Binder design against a barstar domain-containing protein from Austwickia

The target is a barstar (barnase inhibitor) domain-containing protein from Austwickia, possibly a single domain of it.

Target sequence: MTTPPAVSEVVPGVTGRGVILTDHPGRPEITEALASAGYLVCELDGTDVVQREQALPALAAALRLPGAADHNLDALLDALRDLPDLWPGRNGVVLLWRAAERFIGGDPQTWEQVRQILTLACLELAPNEFAFETVAFVEGYDLAPLLLDVPHDKGPVL

Starting minibinder: SIYFSKKDKILPKFIIFMSLISSEELDELKEKSLEEVKKTEDEEIAEKIFEKFVKEIKEYYKKKQ

Structure prediction before any mutation:
């Protein structure tokens, strides 16, 4: 099995890599396209995920992470490094984080730490030909006009 | 479901936008604008603060061209 293409190559209208922030509506066709491309699709319903105390358990549950990942940021990173061992026969995992604005607005400091951990896991797994990306849906934020003619971060270069 | 103020939507949008733009020269503007948004509970004022911030960011990059 080969490493799946980048999420931005599979989902029209999505740009970036690693942790993608998008106002795309997150329709079921996205899930099917990513699965067909070879990703294990893990979904996180962010509706009631506002602070660290909800976010870490939700991440661990969505990604089926073992150990202390549900309350410890270092353990979260350690568990993400083990994704290939957790899912033998898979070469990619994508996390679909719906209603991510709830956590971003509620606990922005922890959001930044989590975003960096997810990004680092993406970078660390890539040399092992294992794709790990996150799509954080922030529906209705109309980001495209805000970013017009503004240089902006598109995630890590692999 | 709890009533959701417009400031609650503007603050996440502001944080998302700031996370996507990186320049040390903008850090003071980011901090000042964020403090102004946090001071008010008036949704129309928060929207105007955000719109002013976005305009200032775009003017900054226009001048760098």
């Amino acid at each position: 099995m080969t490493t799946p293409p980048a999420v931005s190559e599979v989902v029209p209208g999505v740009t970036g890599r690693g942790v993608i922030l998008t106002d795309h509506p997150g329709r079921p066709e996205i899930t099917e396209a990513l699965a067909s491309a070879g990703y294990l699709v893990c979904e996180l319903d962010g509706t009631d995920v506002v602070q660290r105390e909800q976010a870490l358990p939700a991440l661990a549950a969505a990604l089926r992470l073992p150990g202390a990942a549900d309350h410890n940021l270092d353990a979260l990173l350690d568990a993400l490094r083990d994704l290939p061992d957790l899912w033998p026969g898979r070469n990619g995992v994508v996390l679909l984080w719906r209603a991510a604005e709830r956590f971003i607005g509620g606990d922005p400091q922890t959001w930044e730490q989590v975003r960096q951990i997810l990004t680092l896991a993406c970078l660390e797994l890539a040399p092992n030909e294992f794709a790990f990306e996150t799509v954080a849906f922030v529906e209705g934020y109309d980001l495209a006009p805000l970013l017009l003619d503004v240089p902006h971060d598109k995630g890590p270069v692999l | 479901s709890i009533y959701f103020s417009k400031k609650d939507k503007i603050l996440p949008k502001f944080i998302i936008f700031m996370s996507l733009i990186s320049s040390e020269e903008l850090d003071e503007l980011k901090e000042k604008s964020l403090e102004e948004v946090k001071k008010t509970e008036d949704e129309e004022i928060a929207e105007k603060i955000f719109e002013k911030f976005v305009k200032e960011i775009k003017e900054y990059y226009k001048k760098k061209q």

All structures and effects described here are computed predictions, plausible but untested by experiment.

The first candidate makes Lys9→Arg and Pro12→Ala in the binder's first helix. The thing to know about this pair is that it is predicted to strengthen the interaction greatly. Lys9 lay against the target's Tyr141 and hydrogen-bonded to the Gly140 backbone. Arg9 keeps both, adds a salt bridge to the target's Glu101 and bonds to the Glu139 backbone, as suits its broad guanidinium group. Ala12 stays against target Glu101, trades Gly105 and Tyr141 for Ile104, and probably favors the helix more than proline does. The credit is shared, and this becomes the working design.

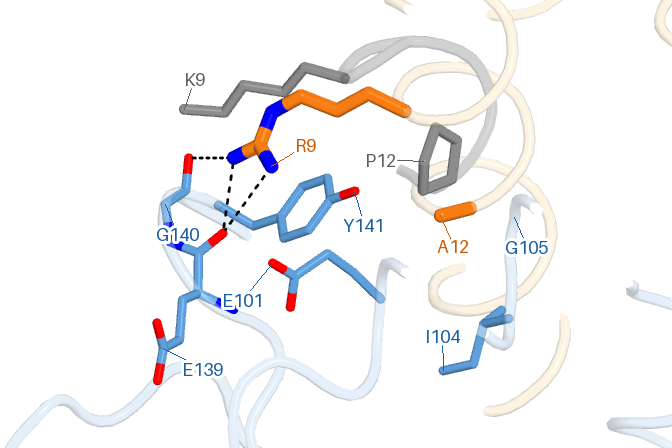
Lys9→Arg and Pro12→Ala near the target's Glu101, Ile104 and Tyr141, with old side chains gray, new ones orange and target residues blue. These views use one predicted model apiece and draw its polar contacts as dashes; a bond that most other predictions lack is treated as absent in the text.

With Ile21→Leu in a loop and Lys58→Val in the third helix, the binder should bind less avidly than the working design. Position 21 only grazes the target either way. Lys58 reached the target's Pro145 backbone and Val150, whereas valine cannot supply that hydrogen bond and rests on Asp149 instead, a likely cost. Neither substitution is kept.

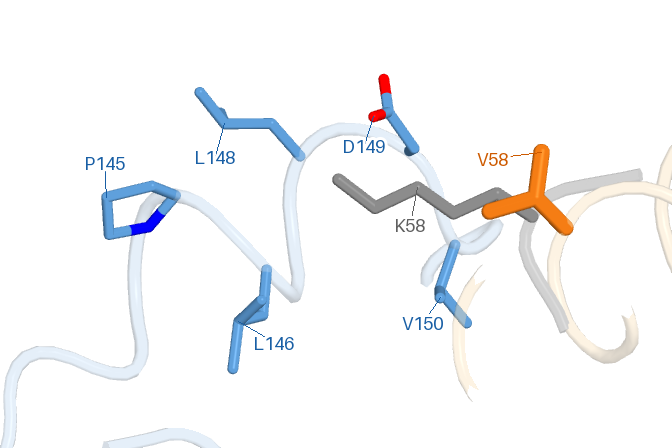
Lys58→Val beside the target's Pro145, Asp149 and Val150.

Looking at Phe4→Leu with Leu11→Gln, the predicted binding verdict is unfavorable. Phe4, in the binder's opening loop, covered the target's Glu101, Arg102 and Gly105, and leucine misses the glycine. Gln11 exchanges a nonpolar contact with target Pro108 for a hydrogen bond to the Gly105 backbone. Reduced packing may outweigh the new bond, and the pair is dropped.

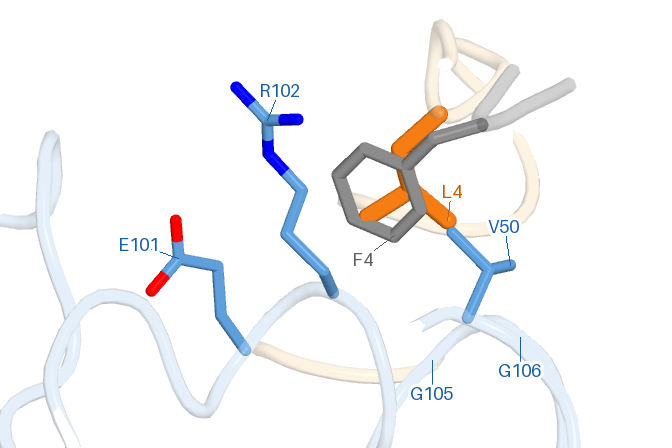
Phe4→Leu beside the target's Glu101, Arg102 and Gly105.

The model suggests that Asp8→Asn with Leu20→Ile, both in the first helix, leaves affinity lower than before. Position 8 still touches the target's Gly105. Ile20 keeps target Leu147 but loses a backbone hydrogen bond to Asp153, perhaps because its branched side chain shifts the helix end. The working design stands.

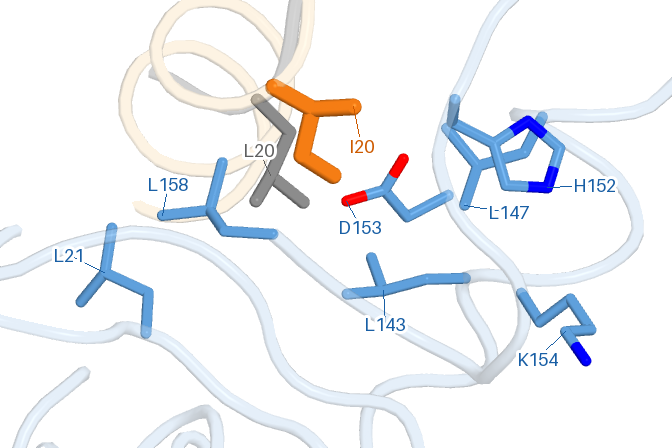
Leu20→Ile near the target's Leu147 and Asp153.

Next come Asp8→Gln and Ser19→Glu, which together improve predicted affinity. Gln8 sits on the target's Gly105 as aspartate did. Ser19 hardly reached the target, but glutamate lies against its Leu21 and Trp111, hydrogen-bonds to the tryptophan and forms a salt bridge with Arg115. That reach plausibly offsets the like charge of target Glu112 nearby and the loss of binder Arg9's bond to Gly140. Both substitutions are carried forward.

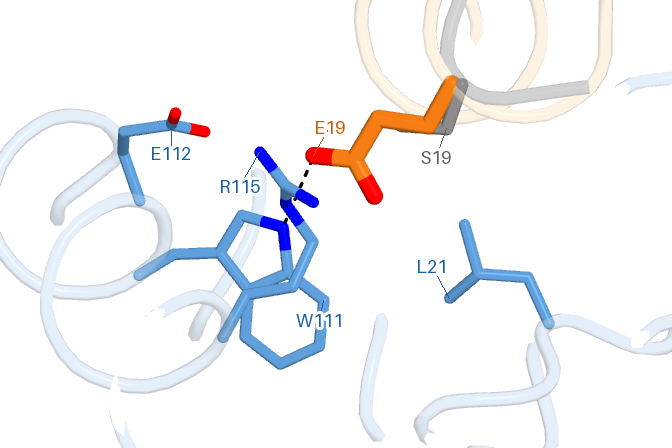
Ser19→Glu among the target's Leu21, Trp111, Glu112 and Arg115.

The loop substitutions Tyr3→Pro and Ser23→Asp seem to help in the model. Position 3 only brushes the target's Val50 before and after, and position 23 has no lasting contact. Elsewhere, binder Glu19 gains a backbone hydrogen bond to target Lys154 while Leu20 loses its bond to Asp153. The contacts do not explain the gain, but both substitutions join the working design.

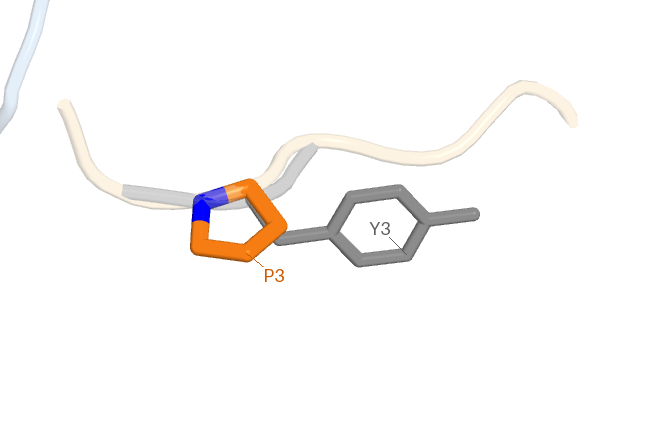
Tyr3→Pro, with no target residue close enough to draw.

The thing to know about Lys13→Gly with Phe50→Leu is that the pair is expected to weaken the interaction. Glycine gives up most of the first-helix lysine's contact with the target's Tyr141. In the third helix, leucine no longer reaches target Leu146, and binder Phe17 also loses Leu147. A thinner hydrophobic patch is a plausible cause, and neither substitution stays.

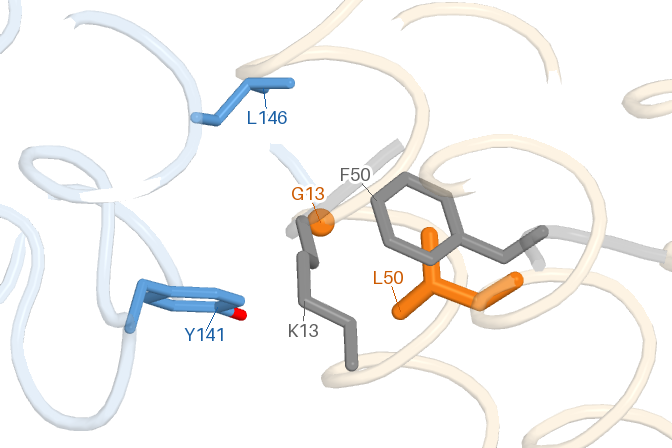
Lys13→Gly and Phe50→Leu with the target's Tyr141 and Leu146.

A binder carrying Ile21→Val and Leu34→Gln should bind less avidly than the working design. Valine preserves the contact with the target's Val150, and Gln34, in the second helix, just grazes Pro108. These contacts explain little, though replacing leucine might loosen the binder's own fold. The candidate is set aside.

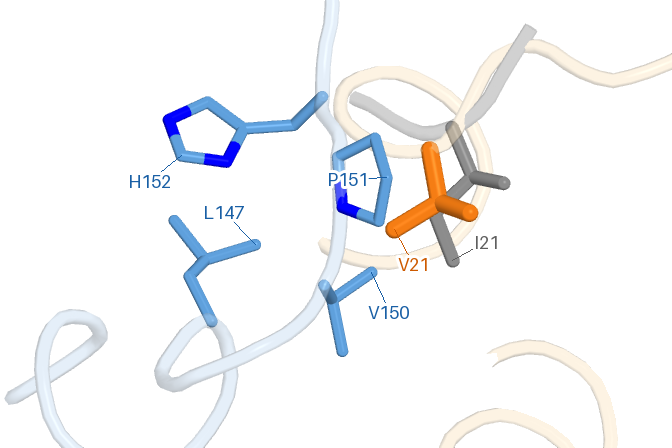
Ile21→Val near the target's Leu147, Val150 and Pro151.

For Arg9→Lys with Ala12→Leu, the computed verdict is strongly unfavorable. The model cannot place this binder with confidence, so its contacts are unknown. The starting design did dock with Lys9, which casts suspicion on leucine crowding the space alanine occupies against the target's Glu101 and Ile104. Arg9 and Ala12 remain.

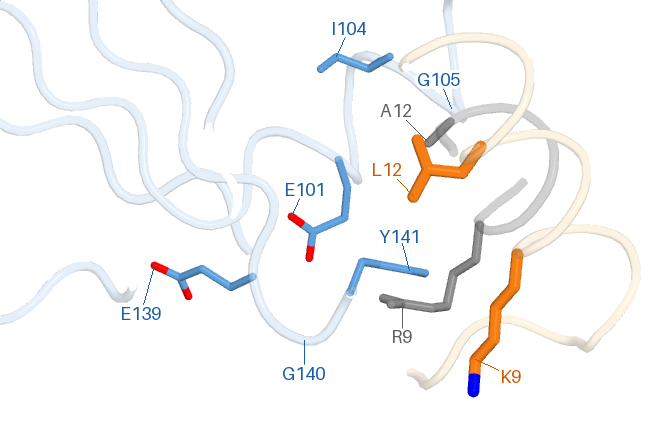
Arg9→Lys and Ala12→Leu near the target's Glu101, Ile104 and Tyr141.

The model suggests that Phe4→Tyr with Ala12→Val leaves affinity far lower than before. Tyrosine keeps the ring's contacts and adds hydrogen bonds to the target's backbone at Arg102 and Gly106. However, Val12 trades target Ile104 for Tyr141, and binder Ile2 comes away from the target's Asp48, Val50 and Gln54. Bulk at position 12 is again suspect, although the hydroxyl could also displace the loop. Both are discarded.

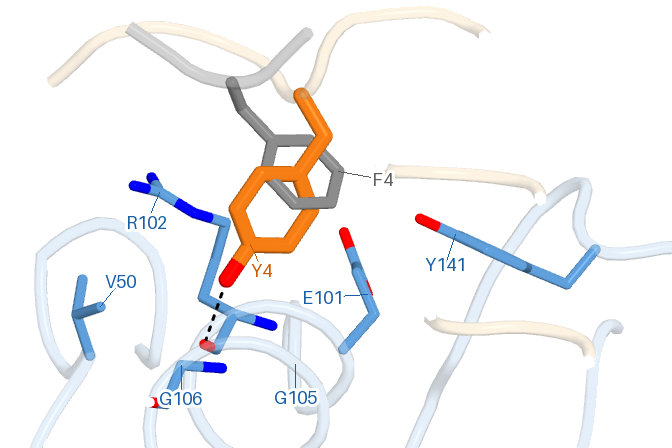
Phe4→Tyr near the target's Arg102, Gly105 and Gly106, with the old binder laid onto the new pose.

Val37→Ile and Lys38→Gln, in the second helix, leave predicted affinity about as it is. Neither original residue holds a steady contact with the target, and of the new ones only Gln38 skims its Pro108. These positions appear peripheral, and the working design is unchanged.

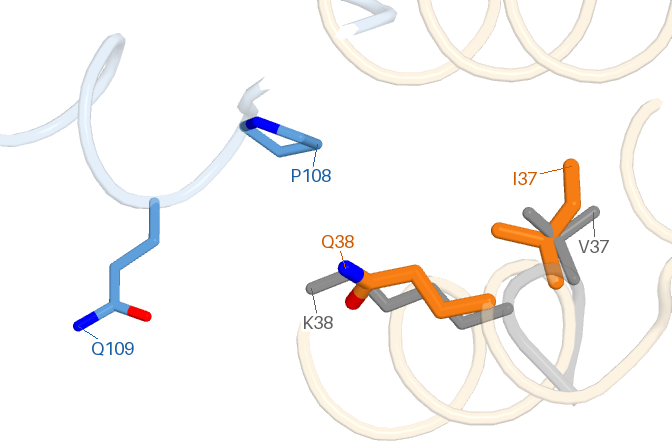
Val37→Ile and Lys38→Gln with the target's Pro108 and Gln109.

Lys13→Gly, now paired with Glu19→Gln, seems to do little in the model. Gly13 again nearly loses the target's Tyr141. Gln19 gives up the salt bridge to target Arg115 but still lies against it, and hydrogen-bonds to both Trp111 and the previously repulsive Glu112, which may be an even trade. Binder Arg9 also loses its salt bridge without evident cost. Tolerance of Gly13 here points toward Phe50→Leu as the earlier liability, without proving it. The pair is not adopted.

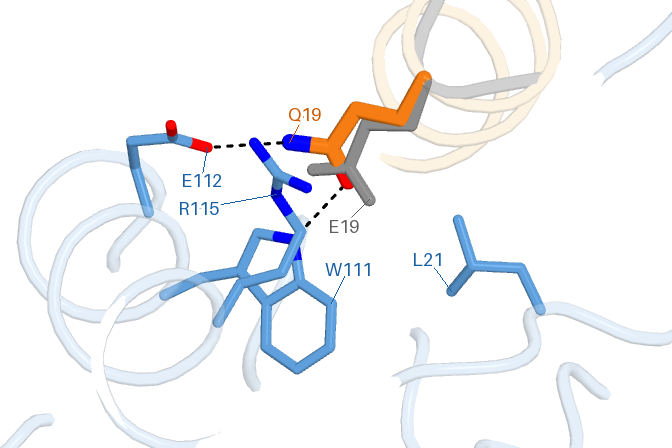
Glu19→Gln among the target's Trp111, Glu112 and Arg115.

The thing to know about Phe17→Met with Tyr61→Ile is that the pair is predicted to weaken the interaction sharply. Phe17 covered the target's Leu146 and Leu147, while methionine scarcely reaches Leu146. Tyr61, in the third helix, lay on target Val150 and Pro151, and isoleucine meets Leu148 instead. Binder Arg9 loses much of its network too. Broad rings probably cover this nonpolar stretch better, and both are retained.

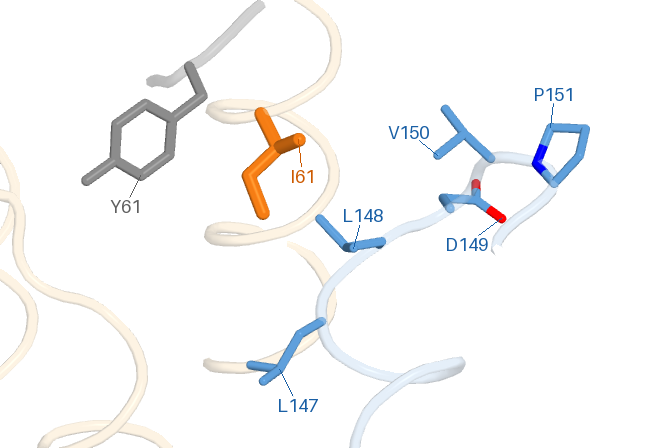
Tyr61→Ile near the target's Leu148, Val150 and Pro151.

With Glu19→Lys and Lys38→Phe, the binder should bind less avidly than the working design. Lys19 loses the hydrogen bond to the target's Trp111 and puts a positive charge beside Arg115, where glutamate made a salt bridge. Phe38 gains contact with target Pro108, but apparently too little to offset the likely repulsion. Neither is carried forward.

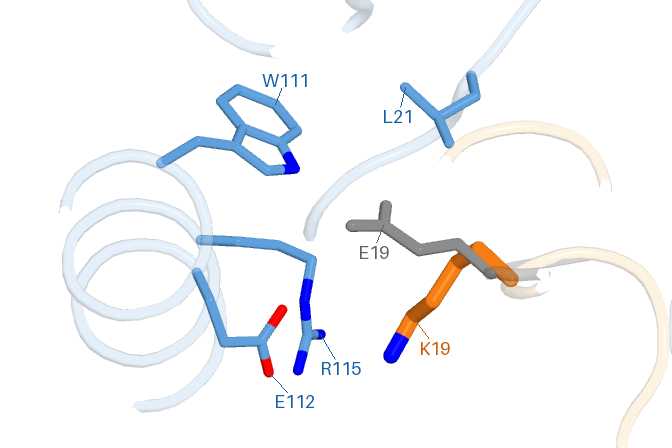
Glu19→Lys among the target's Leu21, Trp111 and Arg115.

Looking at Ser22→Trp with Tyr61→Lys, the predicted verdict is strongly unfavorable. Ser22, in a loop, brushed the target's Asp153 and Lys154, and tryptophan finds no stable partner. Lys61 only skims target Val150 and Pro151, and binder Val54 loses Leu146. Removing the ring may loosen the third helix's hold, though tryptophan could contribute. The working design stands.

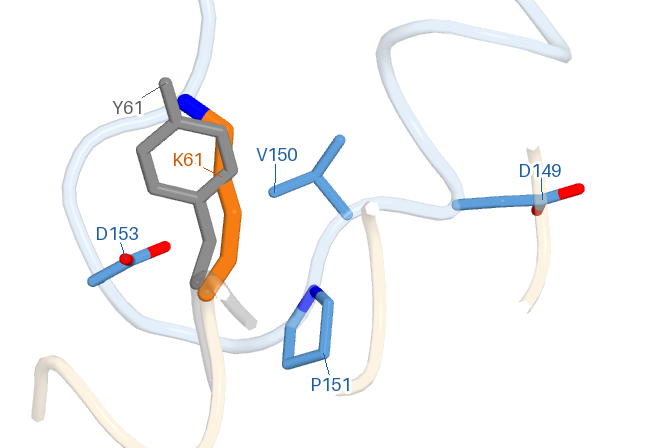
Tyr61→Lys near the target's Val150 and Pro151.

The model suggests that Arg9→Ile with Lys58→Arg leaves affinity far lower than before. Ile9 stays on the target's Tyr141 but cannot form the salt bridge to Glu101 or the side-chain bond to the Glu139 backbone. Arg58 keeps the bond to the target's Pro145 backbone yet loses lysine's packing on Leu146 and Val150. Either loss could matter, and both substitutions are dropped.

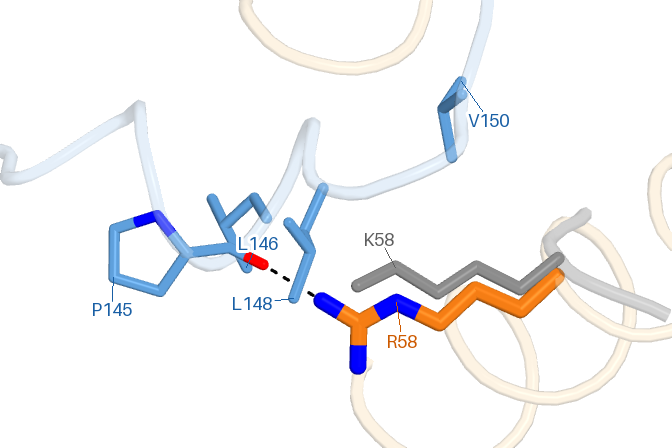
Lys58→Arg near the target's Pro145, Leu146 and Val150.

Ile15→Phe and Ile16→Met, in the middle of the first helix, greatly weaken predicted affinity. Phe15 retains the target's Ile104 and Pro108 and reaches Glu112. Met16 keeps target Val138, Tyr141 and Leu143, and exchanges Ile104 for Leu21 and Glu101. Meanwhile binder Arg9 loses its bonds to Glu101 and Glu139, and Leu11 leaves Pro108, suggesting that the longer side chains shift the helix. Both isoleucines stay.

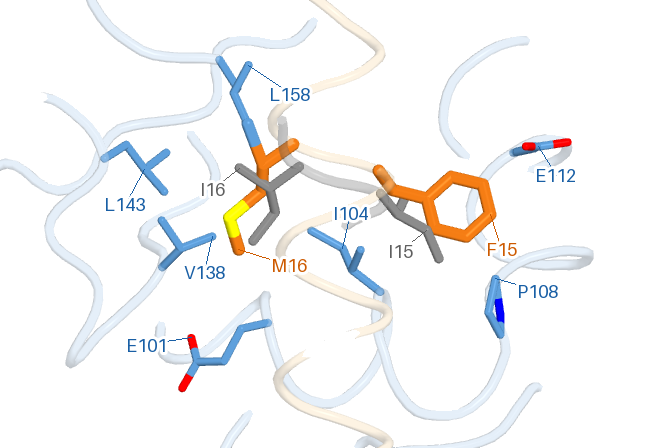
Ile15→Phe and Ile16→Met near the target's Ile104, Pro108, Val138 and Leu143.

Ile16→Ala with Tyr61→Phe seems to hurt badly in the model. Phe61 preserves the contacts with the target's Val150 and Pro151. Alanine, however, largely vacates the hydrophobic site formed by target Ile104, Val138, Tyr141 and Leu143, and binder Arg9 again loses its bonds to Glu101 and Glu139. The underfilled site is the likelier cause, and the pair is not kept.

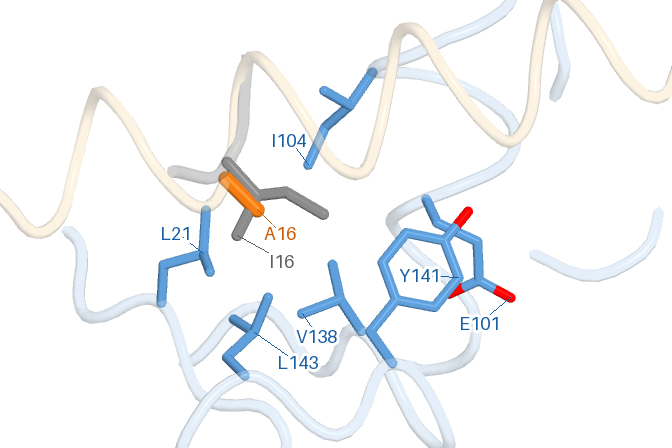
Ile16→Ala among the target's Ile104, Val138, Tyr141 and Leu143.

The best design overall carries Tyr3→Pro, Asp8→Gln, Lys9→Arg, Pro12→Ala, Ser19→Glu and Ser23→Asp. It is predicted to bind far better than the starting binder, with a confidently modelled interface.

Final sequence: SIPFSKKQRILAKFIIFMELISDEELDELKEKSLEEVKKTEDEEIAEKIFEKFVKEIKEYYKKKQ

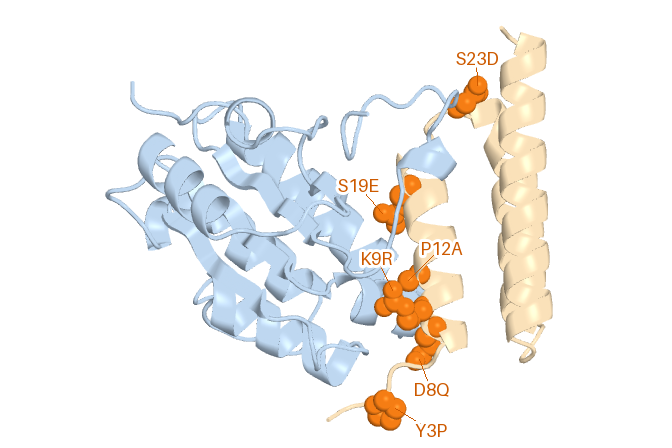
The final complex, with the target pale blue, the binder pale orange and side chains that differ from the start as orange spheres.

Because the substitutions came in pairs, preferences at single positions are inferences. The predictions favor a closely fitted first helix, with arginine at binder position 9 facing the target's Glu101 and Glu139 backbone, a small alanine at 12, and isoleucines at 15 and 16 against the target's Ile104 and its nonpolar neighbors. At binder position 19, glutamate or glutamine suits the target's Trp111 and Arg115.

The target's stretch from Leu146 to Pro151 appears to want hydrophobic cover from the binder's Phe17, Leu20, Ile21, Phe50 and Tyr61, with Lys58 bonding to the Pro145 backbone. At the other end, binder Phe4 and Leu11 cover target Gly105 and Pro108. The predictions argue against bulk at binder position 12, a longer or much smaller side chain at 16, positive charge at 19, and giving up the aromatic rings at 4, 17, 50 and 61.